Scientist: The target is a bacterial glutaredoxin, a small redox protein, and the binder is a nanobody.

Target sequence: MAGYHADVIANVERALAQHDVVVVGMATNPHVKRARRALSDANIRFEYLEFGGYLSRWKERLAIKMWSGWPTFPQVFVRGKLVGGADQTATALEDGSLKRALEGKAS

Starting nanobody: EVQLVESGGGVVQPGGSLRLSCAASGFAFSLNSMYWYRQAAGIERELIASITSAGVPYYVDSVKGRFTISRDNSENTMYLQMNSLRAEDTGLYYCAALVRDLNAPFREFHLYWGQGTLVTVSS

Folding the sequences together gives this model.
Amino acid sequence: MAGYHADVIANVERALAQHDVVVVGMATNPHVKRARRALSDANIRFEYLEFGGYLSRWKERLAIKMWSGWPTFPQVFVRGKLVGGADQTATALEDGSLKRALEGKAS
Amino acid sequence: EVQLVESGGGVVQPGGSLRLSCAASGFAFSLNSMYWYRQAAGIERELIASITSAGVPYYVDSVKGRFTISRDNSENTMYLQMNSLRAEDTGLYYCAALVRDLNAPFREFHLYWGQGTLVTVSS
Repeated sequence: MAGYHADVIANVERALAQHDVVVVGMATNPHVKRARRALSDANIRFEYLEFGGYLSRWKERLAIKMWSGWPTFPQVFVRGKLVGGADQTATALEDGSLKRALEGKAS
Repeated sequence: EVQLVESGGGVVQPGGSLRLSCAASGFAFSLNSMYWYRQAAGIERELIASITSAGVPYYVDSVKGRFTISRDNSENTMYLQMNSLRAEDTGLYYCAALVRDLNAPFREFHLYWGQGTLVTVSS
């Protein structure tokens, strides 16, 4: 599994090394759209990585889920730490912990 | 304690070569991807090359064909061979490591930086 999709995982890791906020998602997923909108509304820049849609690239998405330990999309990372999906992102924005994590402080 | 110490920077004429080193300690070097960044004056730090734990390199277009990234896991050291240097390559060169927290319940990484080594390309 890891060797089969090592290039996909390496791509995600490079994004984590280059961007403070990374959203890993898929096309036509309403939770992916909700997470991206919440971040945009909070004026938080993010890199978005899309791995297919409903009928494509499911093996790559499975590899990402197994790699991250998070079972669904989106997967939102802040300064290399997985925050979770859309609900966890919204909560972290509402309570200010996401912005504090961007400043290098855990909350 | 994670430490990354760059060396090998200096002053060189256009067309010249330099070899940068990054000595790493405080983490399992052989298990982690390693990165080279550079920062020119007035510009944000940019990724220029990376190398996976398995030794697979990646280069941005501006350095592809001129720079070679490598690693020696027995020495806990990453290298950047820079050939055909140009004035626009002038800047601070940083090594970085994206280090996994093996105890976290979900994937968690911490990005660590060296202090930088200055490369000046001028006639």

Where do they meet?

Colleague: The target's site includes a helix bearing Glu13, Arg14, Leu16 and Ala17, a patch around Trp67 and Trp70, and a loop running into a strand from Gly80 to Val83. Numbering is sequential along each chain, not an antibody scheme. All structures and effects on binding here are computed rather than measured.

Scientist: In the binder, CDR1's Tyr35 touches target Arg14 and Ala17. In CDR3, Leu98 touches target Glu13 and Leu16, and Phe106 touches target Gly69, Trp70 and Leu82. Does combining tyrosine 35 to tryptophan, leucine 98 to phenylalanine and phenylalanine 106 to leucine make the association less stable?

Colleague: Yes, it is predicted to be far less stable, with no reliable bound structure. The larger rings may crowd the helix, but no single mutation can be blamed.

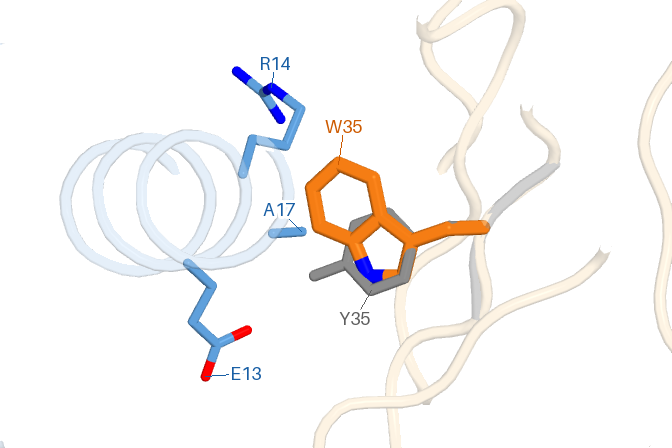
Tyrosine 35 to tryptophan is overlaid on the earlier pose, with the old side chain gray, the new one orange, and target Glu13, Arg14 and Ala17 blue. In every panel, a dashed line is a polar contact in that particular model; the discussion ignores those that don't recur across predictions.

Scientist: Is tyrosine 35 to serine alone, against the same Arg14 and Ala17, likely to harm binding?

Colleague: Yes, it is predicted to be very harmful, and the binder's placement becomes uncertain. Serine keeps a hydroxyl but is probably too short to cover the helix as the ring does.

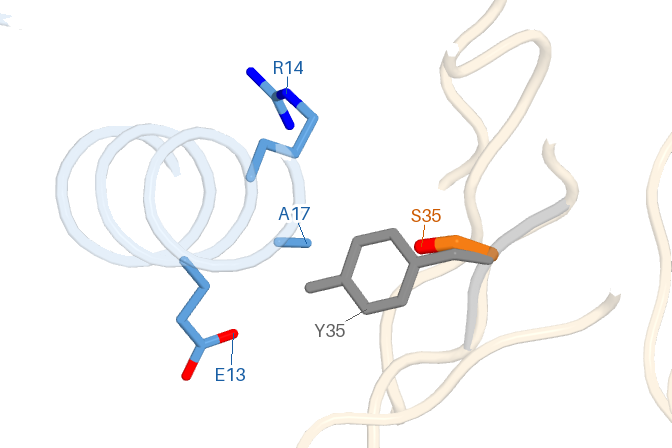
Tyrosine 35 to serine is overlaid on the earlier pose beside target Glu13, Arg14 and Ala17.

Scientist: Tyr58 in CDR2 also rests on target Arg14. Can you tell me how binding shifts, if at all, with tyrosine 58 to alanine?

Colleague: Predicted binding shifts downward, leaving no dependable contacts to inspect. An aromatic ring offers a flat face for arginine to lie against, which a methyl group presumably cannot replace.

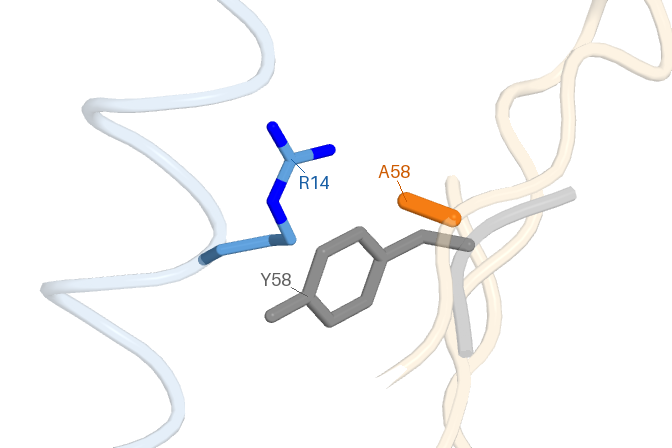
Tyrosine 58 to alanine is shown beside target Arg14.

Scientist: Back to the binder's Phe106, against target Gly69, Trp70 and Leu82. Gain, loss or no change from phenylalanine 106 to arginine?

Colleague: A predicted gain, and this variant becomes the baseline. Arg106 still meets Trp70 and Leu82 and adds a hydrogen bond to the backbone of target Val83, while the binder's Arg107 settles against Leu82. Arginine probably suits this spot because its long stem packs while its tip reaches a polar partner.

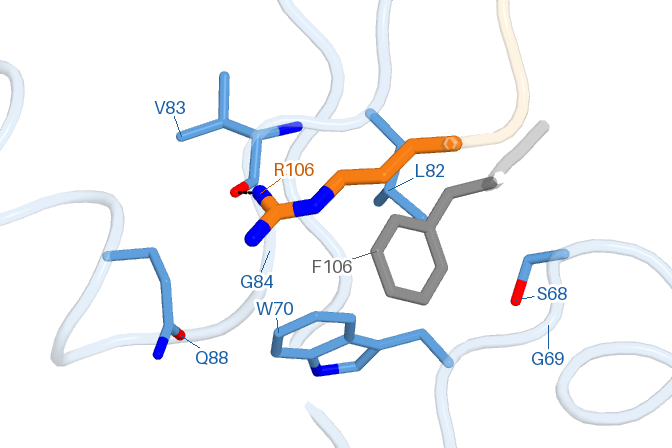
Phenylalanine 106 to arginine is shown with target Gly69, Trp70, Leu82 and Val83.

Scientist: Phe109 in CDR3 touches target Leu16, Trp67 and Gly80, and their backbones share a hydrogen bond at Gly80. Does phenylalanine 109 to asparagine destabilize the association?

Colleague: Yes, the modelled association is less stable. Asn109 keeps that bond and adds another to Gly80, but loses Trp67. Elsewhere, binder Arg100 picks up Trp67, while binder Arg106 and Arg107 lose their packing against target Leu82 and Phe77, respectively. The new contacts apparently fail to repay those lost.

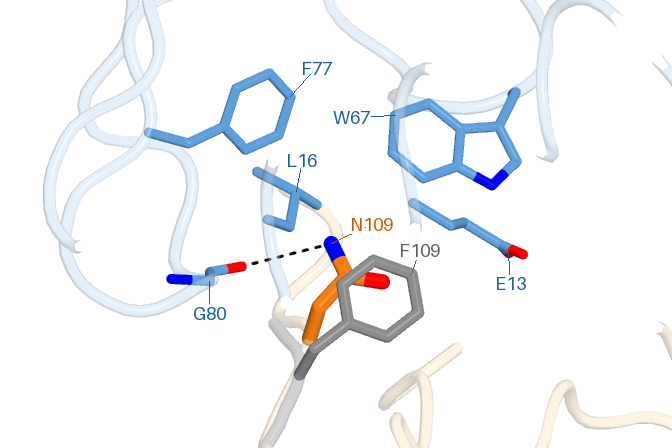
Phenylalanine 109 to asparagine is shown with target Leu16, Trp67 and Gly80.

Scientist: Leu111 in CDR3 sits against target Ala17. Is leucine 111 to tyrosine likely to hurt?

Colleague: Yes, it is expected to hurt badly, and no trustworthy complex emerges. The space beside Ala17 may be too tight for a long, rigid ring.

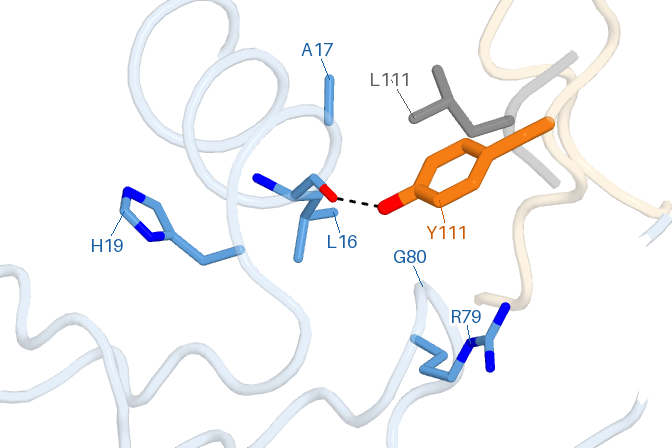
Leucine 111 to tyrosine is shown near target Leu16, Ala17 and Arg79.

Scientist: How does binding shift with tyrosine 58 to leucine, at the binder's contact with target Arg14?

Colleague: Sharply downward in the prediction, with no well-defined placement. Since alanine also loses, this position seems to need tyrosine's ring or hydroxyl more than simple hydrophobicity.

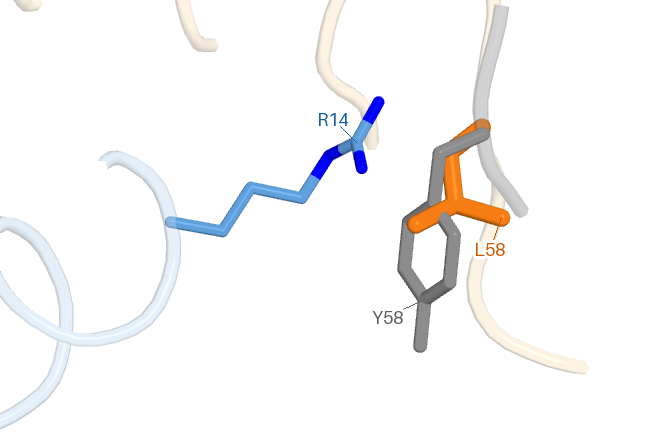
Tyrosine 58 to leucine is shown beside target Arg14.

Scientist: Ser33 in CDR1 hydrogen-bonds to target Glu13. Gain, loss or no change from serine 33 to glutamine?

Colleague: Essentially no predicted change, so serine stays. Gln33 bonds to target Glu13, Arg14 and the backbone of Ala10, which it also leans on, and binder Leu98 regains a contact with target Leu16. The cost of immobilizing a flexible side chain and stripping its water may cancel the extra bonds.

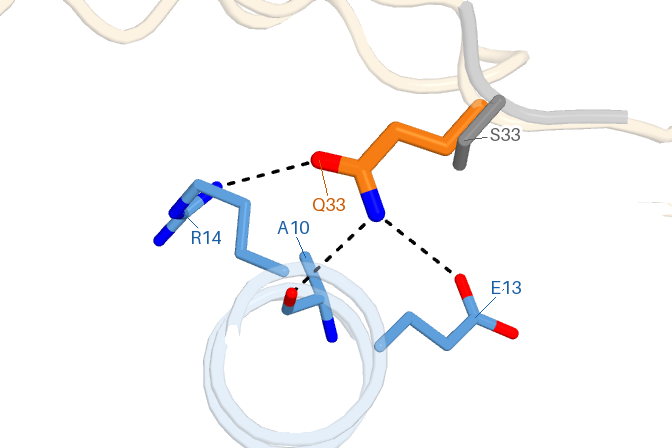
Serine 33 to glutamine is shown with target Ala10, Glu13 and Arg14.

Scientist: In the baseline, Tyr35 meets target Arg14 and Ala17, Leu98 meets target Glu13, and Arg106 meets target Trp70, Leu82 and Val83. Do tyrosine 35 to leucine, leucine 98 to arginine and arginine 106 to glycine together make the complex less stable?

Colleague: Yes, its computed stability falls a long way, and its geometry is unclear. Losing both the ring and arginine's reach could explain that, though the three effects cannot be separated.

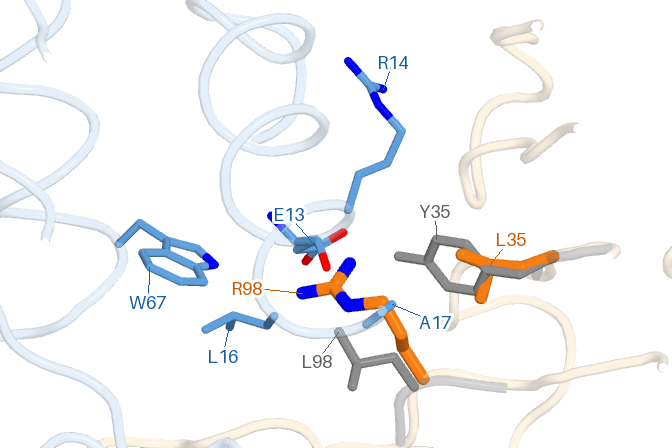
Leucine 98 to arginine and tyrosine 35 to leucine are overlaid on the earlier pose near target Glu13, Arg14, Leu16 and Ala17.

Scientist: Is phenylalanine 109 to aspartate, replacing the ring against target Leu16, Trp67 and Gly80, likely to be harmful?

Colleague: No, it is predicted to be beneficial, and it joins Arg106 in the baseline. Asp109 keeps only the backbone bond to Gly80. Binder Leu98 gains target Leu16, while binder Arg106 and Arg107 lose the same packing as with asparagine. These contacts do not explain the gain. Since asparagine is similar in shape and loses, the negative charge may matter.

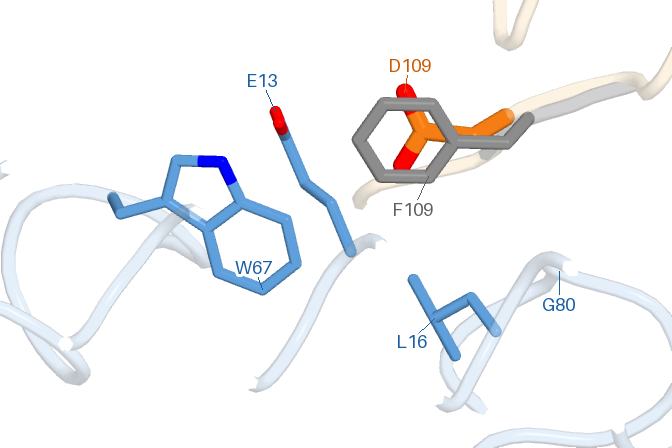
Phenylalanine 109 to aspartate is shown with target Leu16, Trp67 and Gly80.

Scientist: Arg107 in CDR3 lies against target Trp67, Ser68 and Leu82, bonding to the backbones of Trp67 and Leu82. Which way, if any, does binding move with arginine 107 to leucine?

Colleague: Modelled binding drops steeply, with no credible bound arrangement. Leucine's side chain cannot make the bond to Trp67, which may matter in this version of the loop.

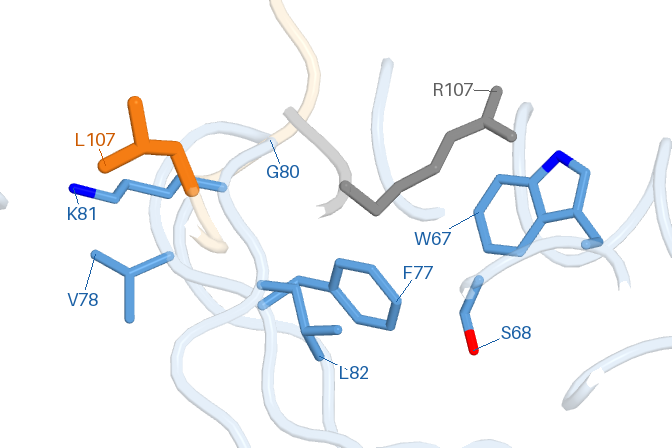
Arginine 107 to leucine is overlaid on the earlier pose near target Trp67, Ser68, Phe77 and Leu82.

Scientist: The binder's Arg106 now touches target Trp70 and bonds to Val83. Gain, loss or no change from reverting arginine 106 to phenylalanine?

Colleague: A large predicted loss, and the binder cannot be placed reliably. Arginine thus beats phenylalanine in both settings, plausibly through its hydrogen bond.

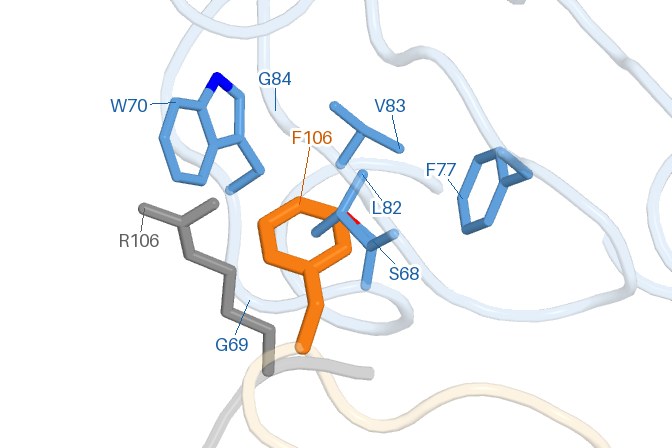
Arginine 106 to phenylalanine is overlaid on the earlier pose near target Trp70, Leu82 and Val83.

Scientist: Binder Tyr35 and Tyr58 both touch target Arg14, and binder Asp109 bonds to target Gly80. Does combining tyrosine 35 to leucine, tyrosine 58 to aspartate and aspartate 109 to asparagine weaken the association?

Colleague: Yes, it is expected to be far weaker, with no clear structure. Removing both rings from the helix is a plausible cause, but this variant isolates none of the mutations.

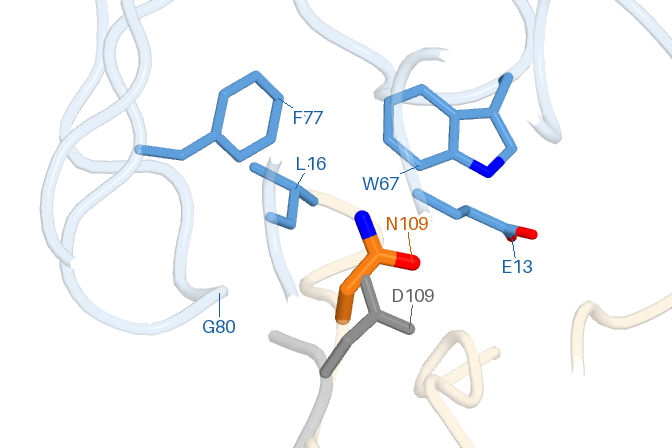
Aspartate 109 to asparagine is shown with target Leu16, Trp67 and Gly80.

Scientist: Take tyrosine 35 to asparagine, arginine 106 to leucine and arginine 107 to phenylalanine, at the contacts with target Arg14, Trp70 and Trp67, respectively. Is that likely to harm binding?

Colleague: Yes, the predicted harm is severe, and no convincing complex forms. The variant gives up a ring on the helix and the arginines' side-chain hydrogen bonds, any of which might contribute.

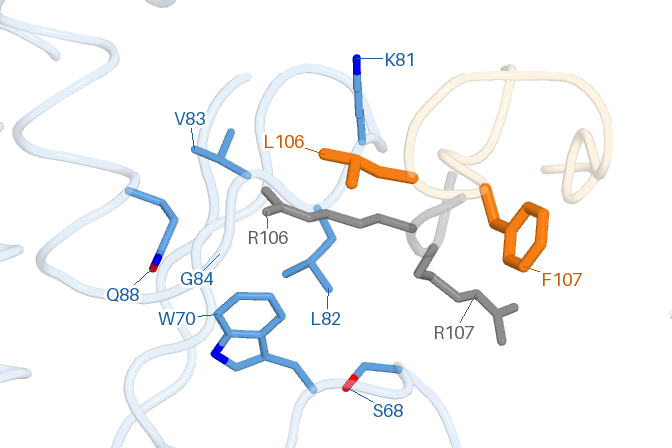
Arginine 107 to phenylalanine and arginine 106 to leucine are overlaid on the earlier pose near target Ser68, Trp70, Leu82 and Val83.

Scientist: Thr52 in CDR2 only grazes target Ala10. Binder Arg107 meets target Trp67, Ser68 and Leu82, and binder Asp109 bonds to target Gly80. How does binding shift with threonine 52 to serine, arginine 107 to leucine and aspartate 109 to phenylalanine?

Colleague: Predicted binding shifts upward, and all three enter the baseline. Ser52 still just brushes Ala10. Leu107 nestles against target Trp67, Ser68, Phe77 and Leu82, Phe109 covers target Leu16 and Trp67, and the backbone bonds to Leu82 and Gly80 persist. Binder Tyr35 gains a bond to target Glu13's backbone, while binder Leu98 loses Leu16.

Leu107 fares badly alongside Asp109, so it may need Phe109 to complete a hydrophobic patch around Trp67. A contribution from Ser52 cannot be excluded.

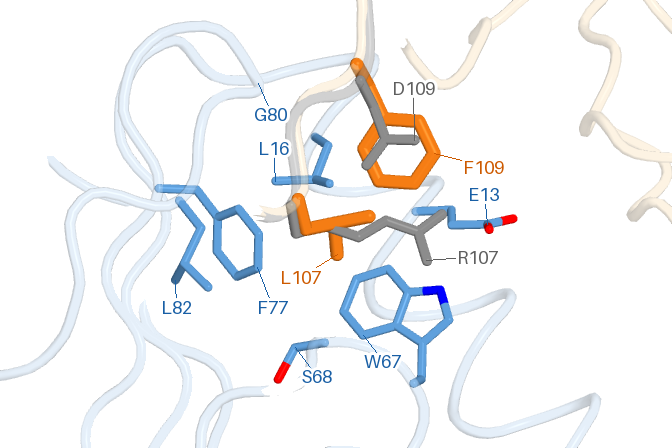
Arginine 107 to leucine and aspartate 109 to phenylalanine are shown with target Leu16, Trp67, Phe77 and Leu82.

Scientist: Glu108 in CDR3 lies along target Lys81. Gain, loss or no change from glutamate 108 to glutamine?

Colleague: No appreciable change is predicted, so glutamate stays. Gln108 also rests against Lys81, suggesting that the negative charge adds little here.

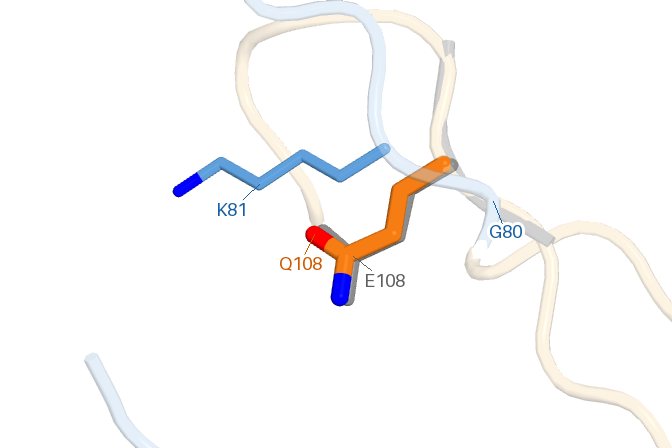
Glutamate 108 to glutamine is shown beside target Gly80 and Lys81.

Scientist: Which design is best overall?

Colleague: The one carrying threonine 52 to serine, phenylalanine 106 to arginine and arginine 107 to leucine. It is predicted to bind far better than the start, and its interface is modelled with confidence.

Its sequence: EVQLVESGGGVVQPGGSLRLSCAASGFAFSLNSMYWYRQAAGIERELIASISSAGVPYYVDSVKGRFTISRDNSENTMYLQMNSLRAEDTGLYYCAALVRDLNAPRLEFHLYWGQGTLVTVSS

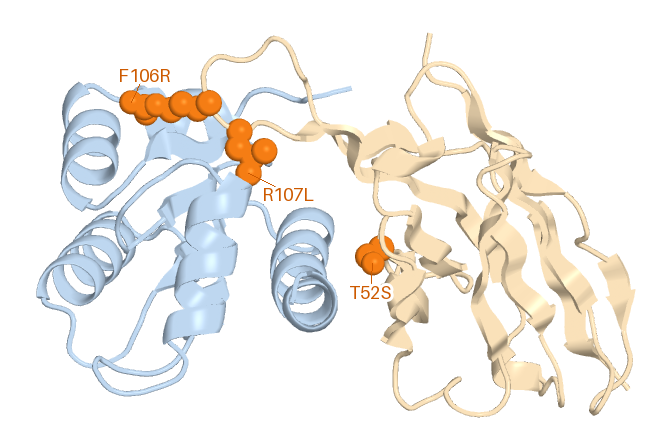
The whole final complex is shown with the target pale blue, the binder pale orange, and side chains that differ from the start as orange spheres.

Scientist: So what does this target want from a binder?

Colleague: Along the target's helix, the predictions favor tyrosines at binder positions 35 and 58 against Arg14, and leucine over tyrosine at 111 against Ala17. In CDR3, they favor arginine at 106, lying on target Trp70 and reaching Val83's backbone. Binder positions 107 and 109 bond through their backbones to target Leu82 and Gly80, and their side chains seem best chosen together. Arginine with aspartate does well, and leucine with phenylalanine, accompanied by Ser52, does better. Binder positions 33 and 108 tolerate glutamine without benefit.

The predictions argue against replacing either tyrosine, returning phenylalanine to 106, putting asparagine at 109, or pairing Leu107 with Asp109. Extra hydrogen bonds alone do not guarantee better modelled binding.